Researcher: The target is a Dabb family protein from Betaproteobacteria, and the sequence may be one domain of it.
Target sequence: MAIKHIVLVKFNGEASEGKIAELSKAFAELQFKIKGITAFEAGVNESPEGLNRGLTHAFVMSFVDGAARDAYLPHEQHQAFVSNLKPYLDDVLVVDYSL
Starting nanobody, numbered straight along the chain: QVQLQESGGGLVQAGGSLTLSCAVSGLDFSLYDMGWFRQAPGKEREFVAAITWNGRSTYYTDSVKGRFTISRDNAKNTVFLQMNSLKPEDTAVYYCAASNGDFGYNRYYPEYIDYWGQGTQVTVSS

The two are predicted to dock like this:
């Protein structure tokens, strides 16, 4: 079963516009470094309802199946990326579901 | 060299309280999710509590909710477990745990832990 992996974040005051762009590009580039990623998309919250709970940026990564997602989580390239991202985050929410 | 050093264990009567501490060195503490696991004789090591790298979220196994509180002091590179209303079934060796490379808040399995402490014995007498 294919997997959607949704990451919503709030960046902190250390995150410049340029740093956010750099981190977003690095997130997208994981699909070229780690097998089993079938799609990536990202965006800034534009919902007018005010129900985003302070989370401003969404990243959506698709995996071919649950095994691919499970291999991605401990993958050294993913871990290096998360370590670079964490200093710039105030909050994060992650949701996975199967298709 | 990464070191996780637990302290604060001991013998306590049921209904009592203990505070465990874990001093961490050799890593960038503010990037690590921290947790406590415990292992009773003849049982597998089980999850007790976790706290995210930035302290925003905490997680507990059901049997300790309302009795145990995990906290961290990033200035002192220390994670704590306040244990109140202790029961004989809380008797175990308690291990401090550190992990990085994920968002860390659902690390219920020992295979995802990067570093372990040596453990501290907690014994609750009836």
Structures and outcomes here are all computed, not measured, so a real experiment could disagree with them.

Researcher: The first trial makes three substitutions in CDR3: Gly101Arg, Arg107Ile and Tyr108Arg. What do the old residues touch, and how does the new design fare?

Modeller: Gly101 only grazes the target, around Leu73, Gln79 and Lys86, while Arg107 and Tyr108 have no steady contact with it. The trio is predicted to be advantageous, and all three substitutions enter the template. Arg101 now lies against the target's Gln79, and its backbone hydrogen-bonds to His78. Residues 107 and 108 still touch nothing steadily. A long side chain probably reaches surface that glycine can't, but the three changes arrive together, so the gain can't be assigned to one.

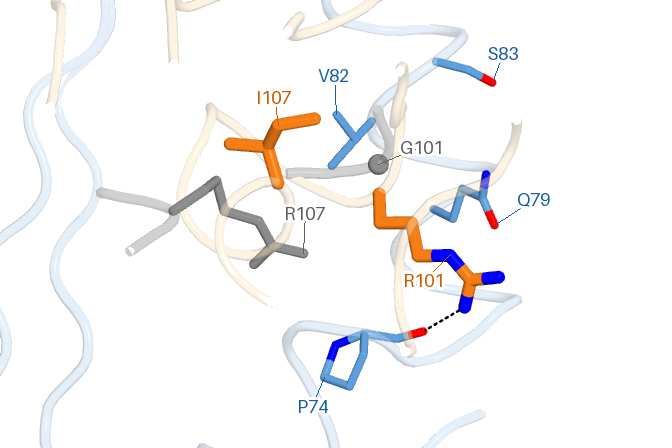
Gly101Arg and Arg107Ile on the binder near target residues Pro74, Gln79, Val82 and Ser83, with old side chains gray, new ones orange and the target blue. Only one of the repeated predictions is pictured each time, with dashes for its possible hydrogen bonds; only those that persist from model to model count as bonds in the text.

Researcher: Next come Asn100Lys, Asp102Gly and Tyr112Trp, again all in CDR3. What is at stake there?

Modeller: Asn100 hydrogen-bonds to the target's Gln79 through its backbone and to Lys86 through its side chain. Asp102 offers a backbone hydrogen bond to Lys86, and Tyr112 rests on Pro74. Together the substitutions are predicted to be damaging, so the template stays as it is. Lys100 keeps only a backbone hydrogen bond, to Lys86, and Gly102 keeps the one its predecessor made. Trp112 covers both Leu73 and Pro74. One plausible cost is a second positive charge beside Lys86, though the trial doesn't separate the three changes.

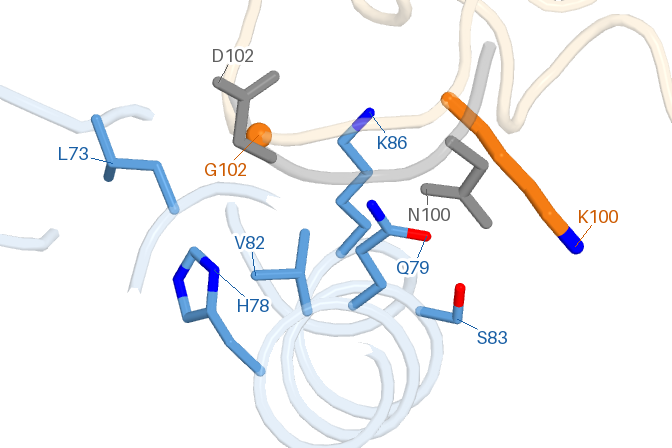
Asn100Lys and Asp102Gly on the binder, with target residues Leu73, His78, Gln79, Val82, Ser83 and Lys86.

Researcher: Take a single substitution, then: Asp102Asn in CDR3. It swaps a charged side chain for a neutral one of nearly the same size.

Modeller: In the template, Asp102's steady contact is that backbone hydrogen bond to the target's Lys86. With asparagine, the design is a poorer predicted binder, and the template is unchanged. Asn102 turns up against Leu73 instead, and its hydrogen bond to Lys86 is gone. Neighbours shift too: Arg101 no longer lies on Gln79, and Asn100 loses its backbone hydrogen bond there. The likeliest reading is that the lost contacts outweigh the new one with Leu73.

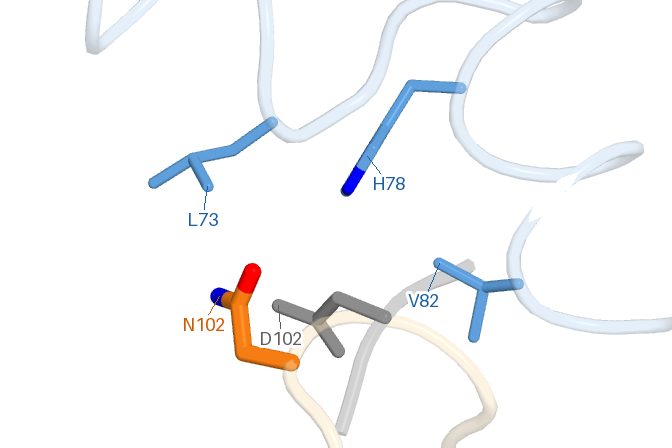
Asp102Asn on the binder, with target residues Leu73, His78 and Val82.

Researcher: What about Asn106His, Arg108Lys and Tyr112Ser, further along CDR3?

Modeller: Asn106 hydrogen-bonds through its side chain to the backbone of the target's Leu73 and also sits on Pro74. Tyr112 shares Pro74, and Arg108 has no steady contact. The combination is a poorer predicted binder than the template, which carries on without it. His106 rests on Leu73 and Pro74 but doesn't make the old hydrogen bond, Lys108 touches nothing steadily, and neither does Ser112. Serine is probably too small to replace tyrosine's contact, but whether that or the histidine matters more is left open.

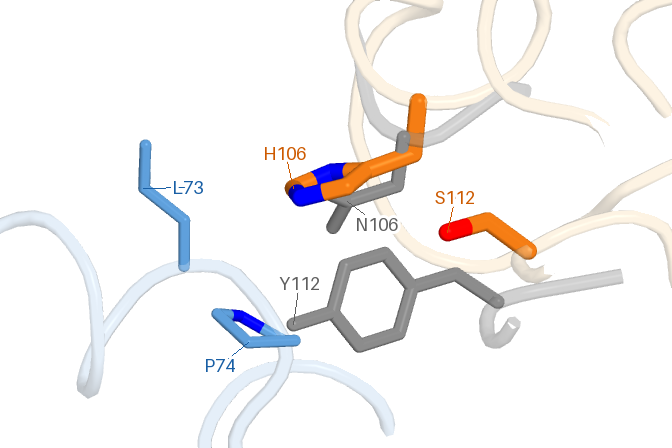
Asn106His and Tyr112Ser on the binder, with target residues Leu73 and Pro74.

Researcher: The next trial has four substitutions: Asp33Glu in CDR1, with Asn100Gly, Asp102Asn and Asn106Met in CDR3. Asp102Asn is back, in new company. What do the old residues do?

Modeller: Asp33 forms a salt bridge with the target's Lys86. Asn100 hydrogen-bonds to Gln79 and Lys86, Asp102 to Lys86 through its backbone, and Asn106 to the backbone of Leu73. The set is predicted to be advantageous, and all four join the template. Glu33 keeps the salt bridge. Gly100 makes only loose contact, while Met106 lies on Leu73. Asn102 now hydrogen-bonds to Gln79 and to the backbone of Leu73, and keeps its backbone bond to Lys86. Since Asp102Asn alone is predicted to hurt, its value seems to depend on its surroundings, though which partner matters isn't shown.

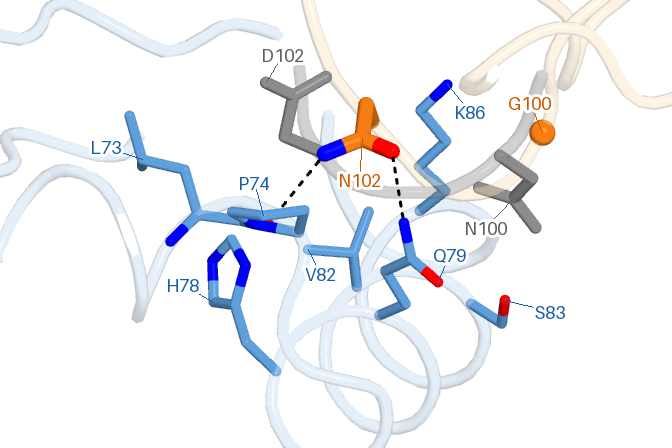
Asp102Asn and Asn100Gly on the binder, with target residues Leu73, Pro74, His78, Gln79, Val82, Ser83 and Lys86.

Researcher: On that new template, consider Leu31Arg in CDR1 with Arg101Ser and Tyr112Thr in CDR3.

Modeller: Leu31 sits on the target's Pro87 and hydrogen-bonds to Lys86 through its backbone. Arg101 hydrogen-bonds to Gln79 and lies against it, and Tyr112 covers Pro74. The trio is predicted to be badly damaging, so none of it is kept. Arg31 stays on Pro87 and hydrogen-bonds to its backbone, Ser101 still touches Gln79 but without the hydrogen bond, and Thr112 has no steady contact. Placing a positive charge near Lys86 may be unfavorable, but the trial can't single out that change.

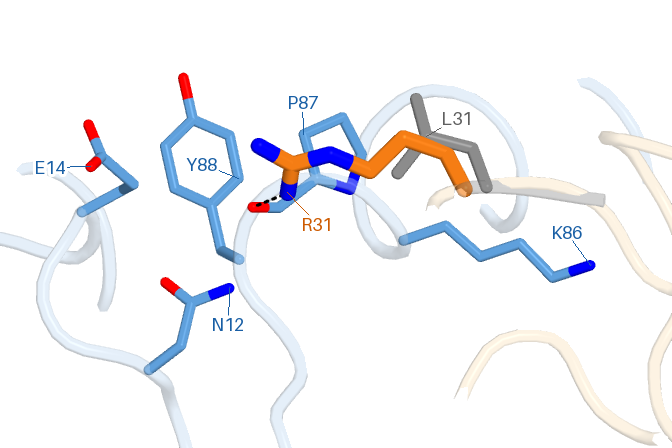
Leu31Arg on the binder, with target residues Asn12, Glu14, Lys86, Pro87 and Tyr88.

Researcher: Now CDR2, with one substitution: Arg56Ser.

Modeller: Arg56 forms salt bridges with two acidic target residues, Asp90 and Asp91, and lies along Asp91. Serine makes the design a poorer predicted binder, and the template keeps its arginine. Ser56 merely brushes Asp91. The simplest inference is charge: serine is neutral and can't pair with the two aspartates.

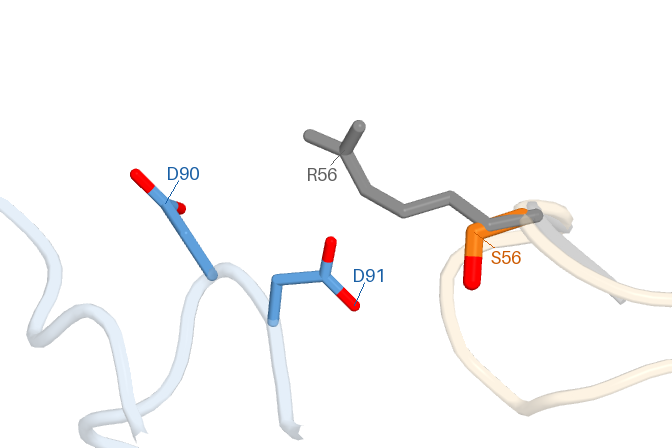
Arg56Ser on the binder, with target residues Asp90 and Asp91.

Researcher: And Ile113Val, near the end of CDR3? That trims the side chain by very little.

Modeller: Ile113 has no steady contact with the target. The substitution is predicted to be advantageous, and Val113 becomes part of the template. Valine doesn't touch the target either, so the contacts give no explanation for the gain.

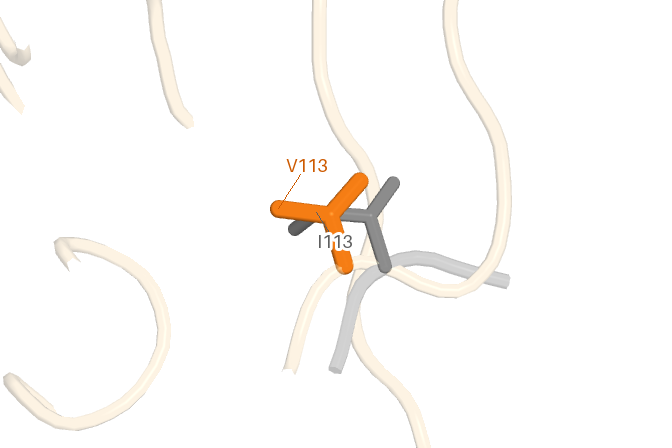
Ile113Val on the binder, with no target residue close enough to be drawn.

Researcher: The following trial pairs a charge reversal, Glu33Lys in CDR1, with Ser99Asp and Asn102Ser in CDR3.

Modeller: Glu33 holds the salt bridge to the target's Lys86, and Ser99 lightly touches that same lysine. Asn102 has its hydrogen bonds to Leu73, Gln79 and Lys86. The predicted damage is large, and the template stands. Neither Lys33 nor Asp99 makes steady contact, and Ser102 hydrogen-bonds only through its backbone, to Gln79 and Lys86. Lysine facing lysine would be expected to repel, which may account for part of the loss, but the other two changes could contribute.

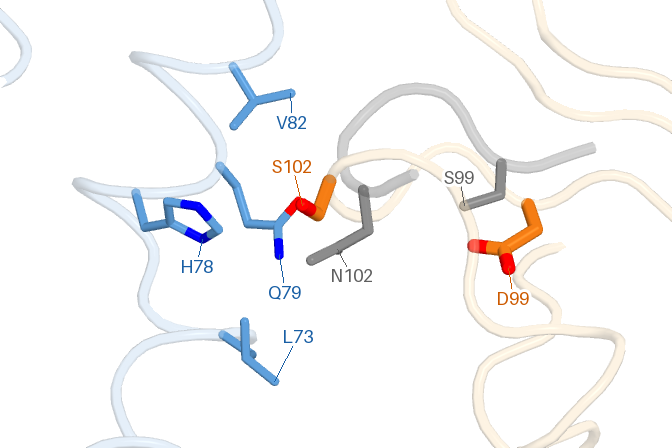
Asn102Ser and Ser99Asp on the binder, with target residues Leu73, His78, Gln79 and Val82.

Researcher: Suppose CDR3 takes Arg101Gly, Asn102Asp and Tyr112Ser. The first two bring back the starting residues.

Modeller: Arg101 and Asn102 both hydrogen-bond to the target's Gln79, Asn102 also reaches Leu73 and Lys86, and Tyr112 rests on Pro74. This version is a far poorer predicted binder, and the template doesn't change. Gly101 makes only glancing contact, Asp102 retains just its backbone hydrogen bond to Lys86, and Ser112 touches nothing steadily. Glycine has no side chain to reach Gln79, which probably contributes, but the three effects are mixed.

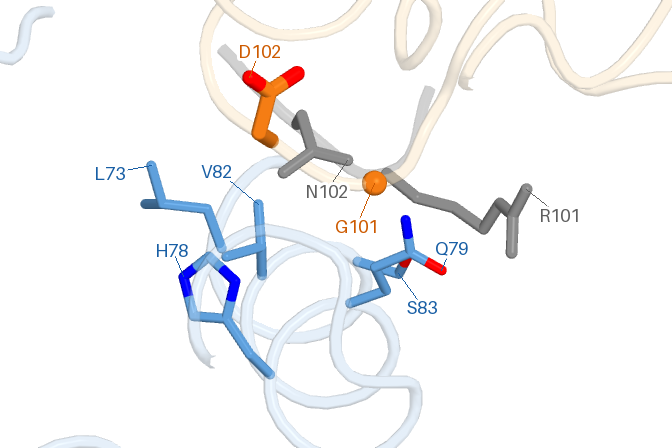
Asn102Asp and Arg101Gly on the binder, with target residues Leu73, His78, Gln79, Val82 and Ser83.

Researcher: Back to CDR2 for Arg56Ala.

Modeller: It is the same arginine, salt-bridged to the target's Asp90 and Asp91. Alanine is predicted to be damaging, and Arg56 remains in the template. Ala56 has no steady contact at all. Like serine, it carries no charge to answer the aspartates, which is the likely reason.

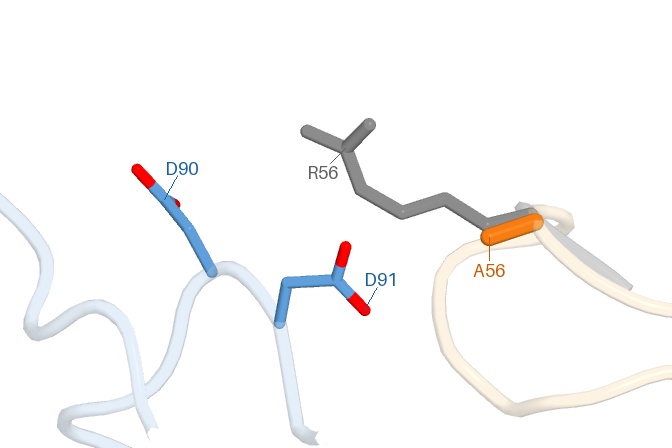
Arg56Ala on the binder, with target residues Asp90 and Asp91.

Researcher: What happens with Glu33Gln in CDR1, Trp53Glu in CDR2 and Ser99Gln in CDR3 together?

Modeller: Glu33 pairs with the target's Lys86, Trp53 lies over Leu89, Asp91 and Val92, and Ser99 sits lightly by Lys86. The design is predicted to be much the poorer binder, and the template is retained. The model can't place this complex with confidence, so no new contacts can be read from it. Trading a large aromatic for an acid close to Asp90 and Asp91 looks unfavorable on charge alone, but that remains an inference about one change among three.

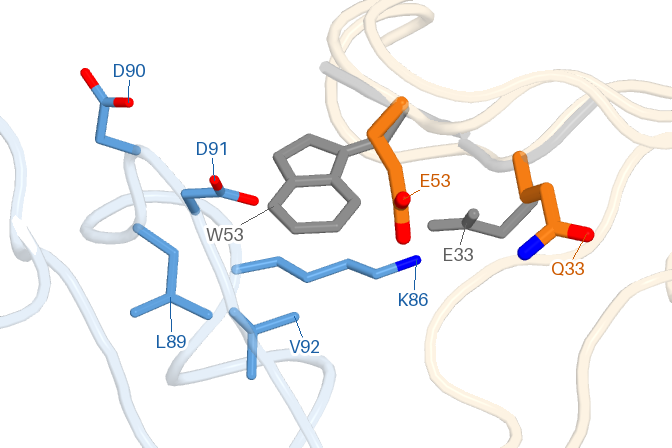
Trp53Glu and Glu33Gln on the binder, laid onto the earlier design's pose, with target residues Lys86, Leu89, Asp90, Asp91 and Val92.

Researcher: Another CDR3 set: Arg101Gly, Asn102Asp and Met106Asn.

Modeller: Arg101 and Asn102 have the hydrogen bonds already described, and Met106 lies on the target's Leu73. The set is predicted to be strongly damaging, leaving the template untouched. Gly101 and Asn106 make only passing contact, and Asp102 is down to its backbone hydrogen bond to Lys86. Polar asparagine is probably a weaker match for Leu73 than methionine is. Still, Arg101Gly and Asn102Asp also appear together in an earlier large loss, so that pair is suspect too.

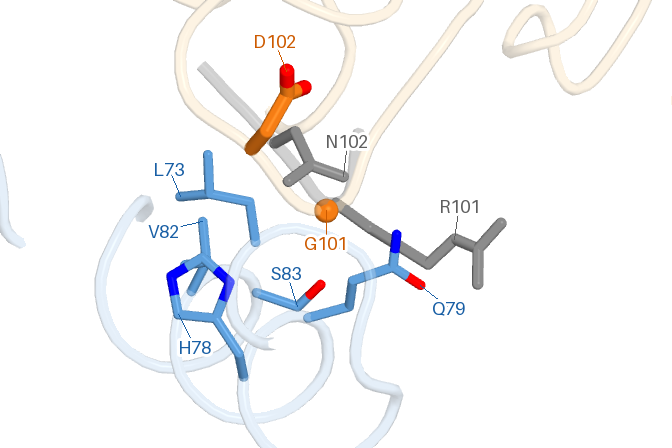
Asn102Asp and Arg101Gly on the binder, with target residues Leu73, His78, Gln79, Val82 and Ser83.

Researcher: Ser99Arg in CDR3, by itself?

Modeller: Ser99 just grazes the target's Lys86. Arginine is predicted to be severely damaging, and the template keeps serine. The complex has no reliable predicted placement, so Arg99's contacts are unknown. Size is a reasonable suspect: arginine is much bulkier than serine, and there may be little room here.

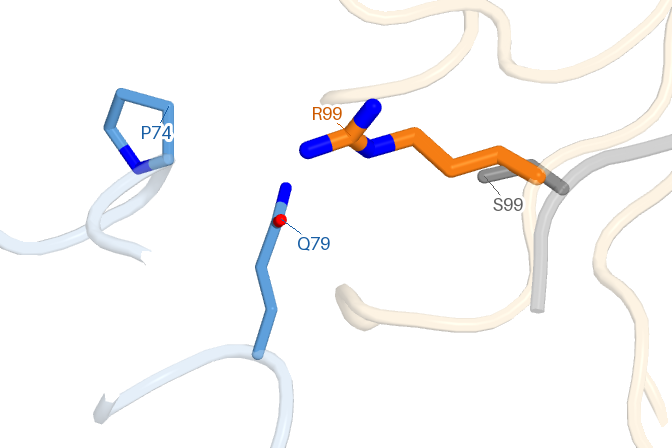
Ser99Arg on the binder, with target residues Pro74 and Gln79.

Researcher: Tyr112Thr, this time alone?

Modeller: Tyr112 rests on the target's Pro74. The substitution is predicted to be tolerated: the design ranks about level with the template, which keeps its tyrosine. Thr112 makes no steady contact, so the touch on Pro74 appears to add little.

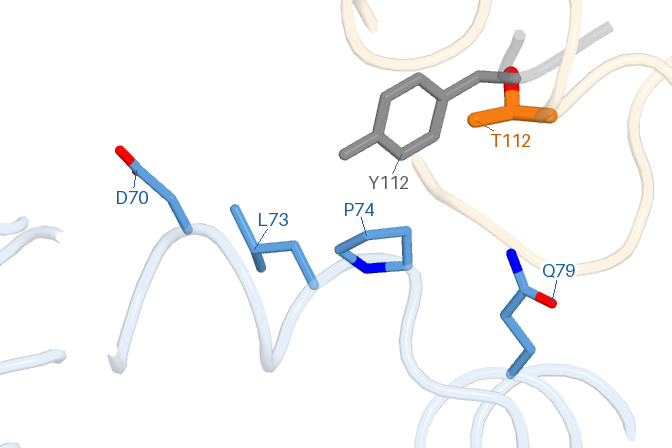
Tyr112Thr on the binder, with target residues Asp70, Leu73, Pro74 and Gln79.

Researcher: Then Arg56Asn in CDR2, along with Arg101Thr and Tyr112Gly in CDR3.

Modeller: Arg56 bridges to the target's Asp90 and Asp91, Arg101 engages Gln79, and Tyr112 sits on Pro74. The prediction is a large loss, and the template holds. Asn56 manages a hydrogen bond to Asp91, Thr101 still lies against Gln79 without hydrogen-bonding to it, and Gly112 has no steady contact. Asn102 also loses its hydrogen bonds to Leu73 and Gln79. Loss of the charge at 56 probably plays a part, as with serine and alanine, but it isn't isolated here.

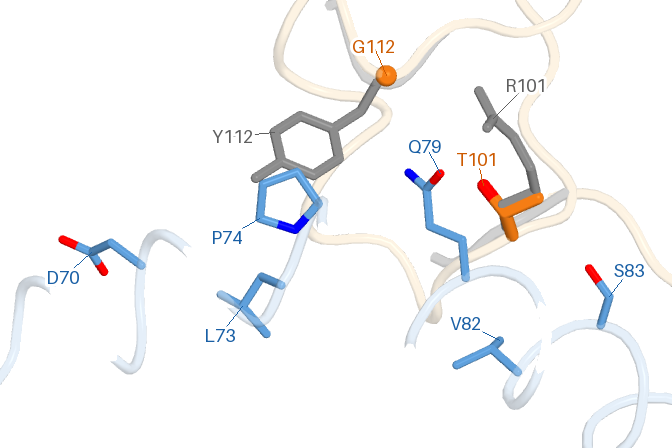
Arg101Thr and Tyr112Gly on the binder, with target residues Asp70, Leu73, Pro74, Gln79, Val82 and Ser83.

Researcher: And Asn54Met in CDR2 with Gly100Lys and Tyr112Ser in CDR3?

Modeller: Asn54 hydrogen-bonds to the target's Asp91 and to the backbone of Asp90. Gly100 is only loosely in contact, and Tyr112 rests on Pro74. Together the changes are predicted to be heavily damaging, and the template stays. Met54 lies on Asp90 without hydrogen bonds, Lys100 touches Ser83 and hydrogen-bonds to Lys86 through its backbone, and Ser112 has no steady contact. Arg56 also loses its salt bridge with Asp90. Methionine's nonpolar side chain probably suits these aspartates less well than asparagine's, but the share due to each change is unknown.

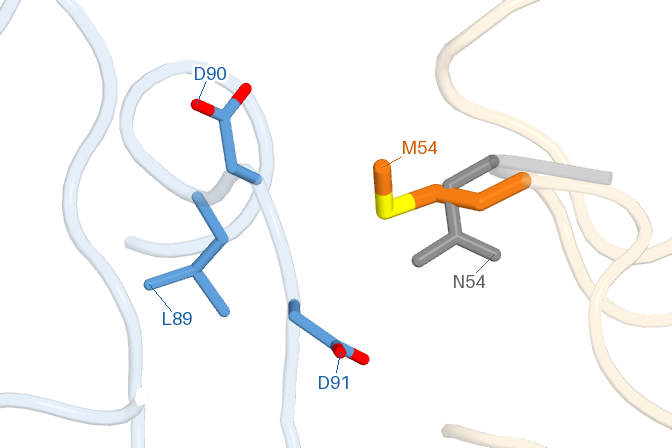
Asn54Met on the binder, with target residues Leu89, Asp90 and Asp91.

Researcher: Which design is best overall, then?

Modeller: The template as it stands after Ile113Val. It is a far better predicted binder than the start, and it carries Asp33Glu, Asn100Gly, Gly101Arg, Asp102Asn, Asn106Met, Arg107Ile, Tyr108Arg and Ile113Val.
Best design: QVQLQESGGGLVQAGGSLTLSCAVSGLDFSLYEMGWFRQAPGKEREFVAAITWNGRSTYYTDSVKGRFTISRDNAKNTVFLQMNSLKPEDTAVYYCAASGRNFGYMIRYPEYVDYWGQGTQVTVSS

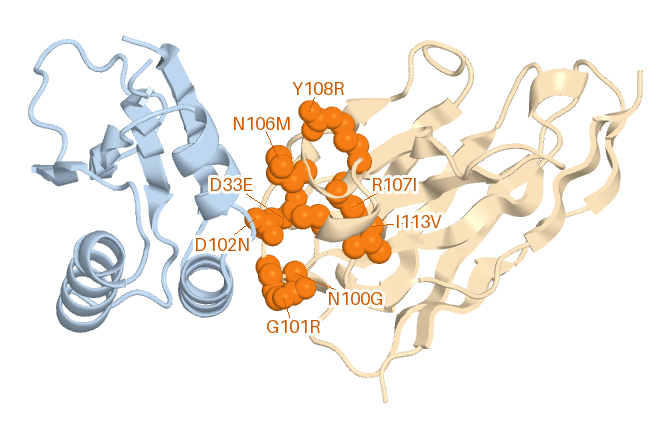
The whole final complex, with the target pale blue, the binder pale orange and the side chains that differ from the start shown as orange spheres.

Researcher: What does this target want from a binder?

Modeller: The predictions favor matching charge at two places. Arg56 facing the target's Asp90 and Asp91 has the clearest support, since serine and alanine each hurt on their own. An acid at 33 suits Lys86: aspartate and glutamate both form the salt bridge, while lysine and glutamine appear only in losing combinations.

Between those sites, the predictions favor a large aromatic at 53 over Leu89 and Val92, and a small polar asparagine at 54 for Asp90 and Asp91, though each rests on a single mixed trial. Phe103, never varied, covers Val82, Leu89 and Val92. Along the helix, Arg101 and Asn102 reach Gln79, and Met106 covers Leu73. Every trial that removes Arg101 loses badly, always with other changes present. Asn102 looks useful only in the right setting.

What to avoid is bulk at 99, where arginine alone is very damaging, and probably added positive charge near Lys86, at 31, 33 or 100, though those cases are all mixed. Position 112 looks free to vary, at least to threonine. Val113 helps for reasons the contacts don't reveal.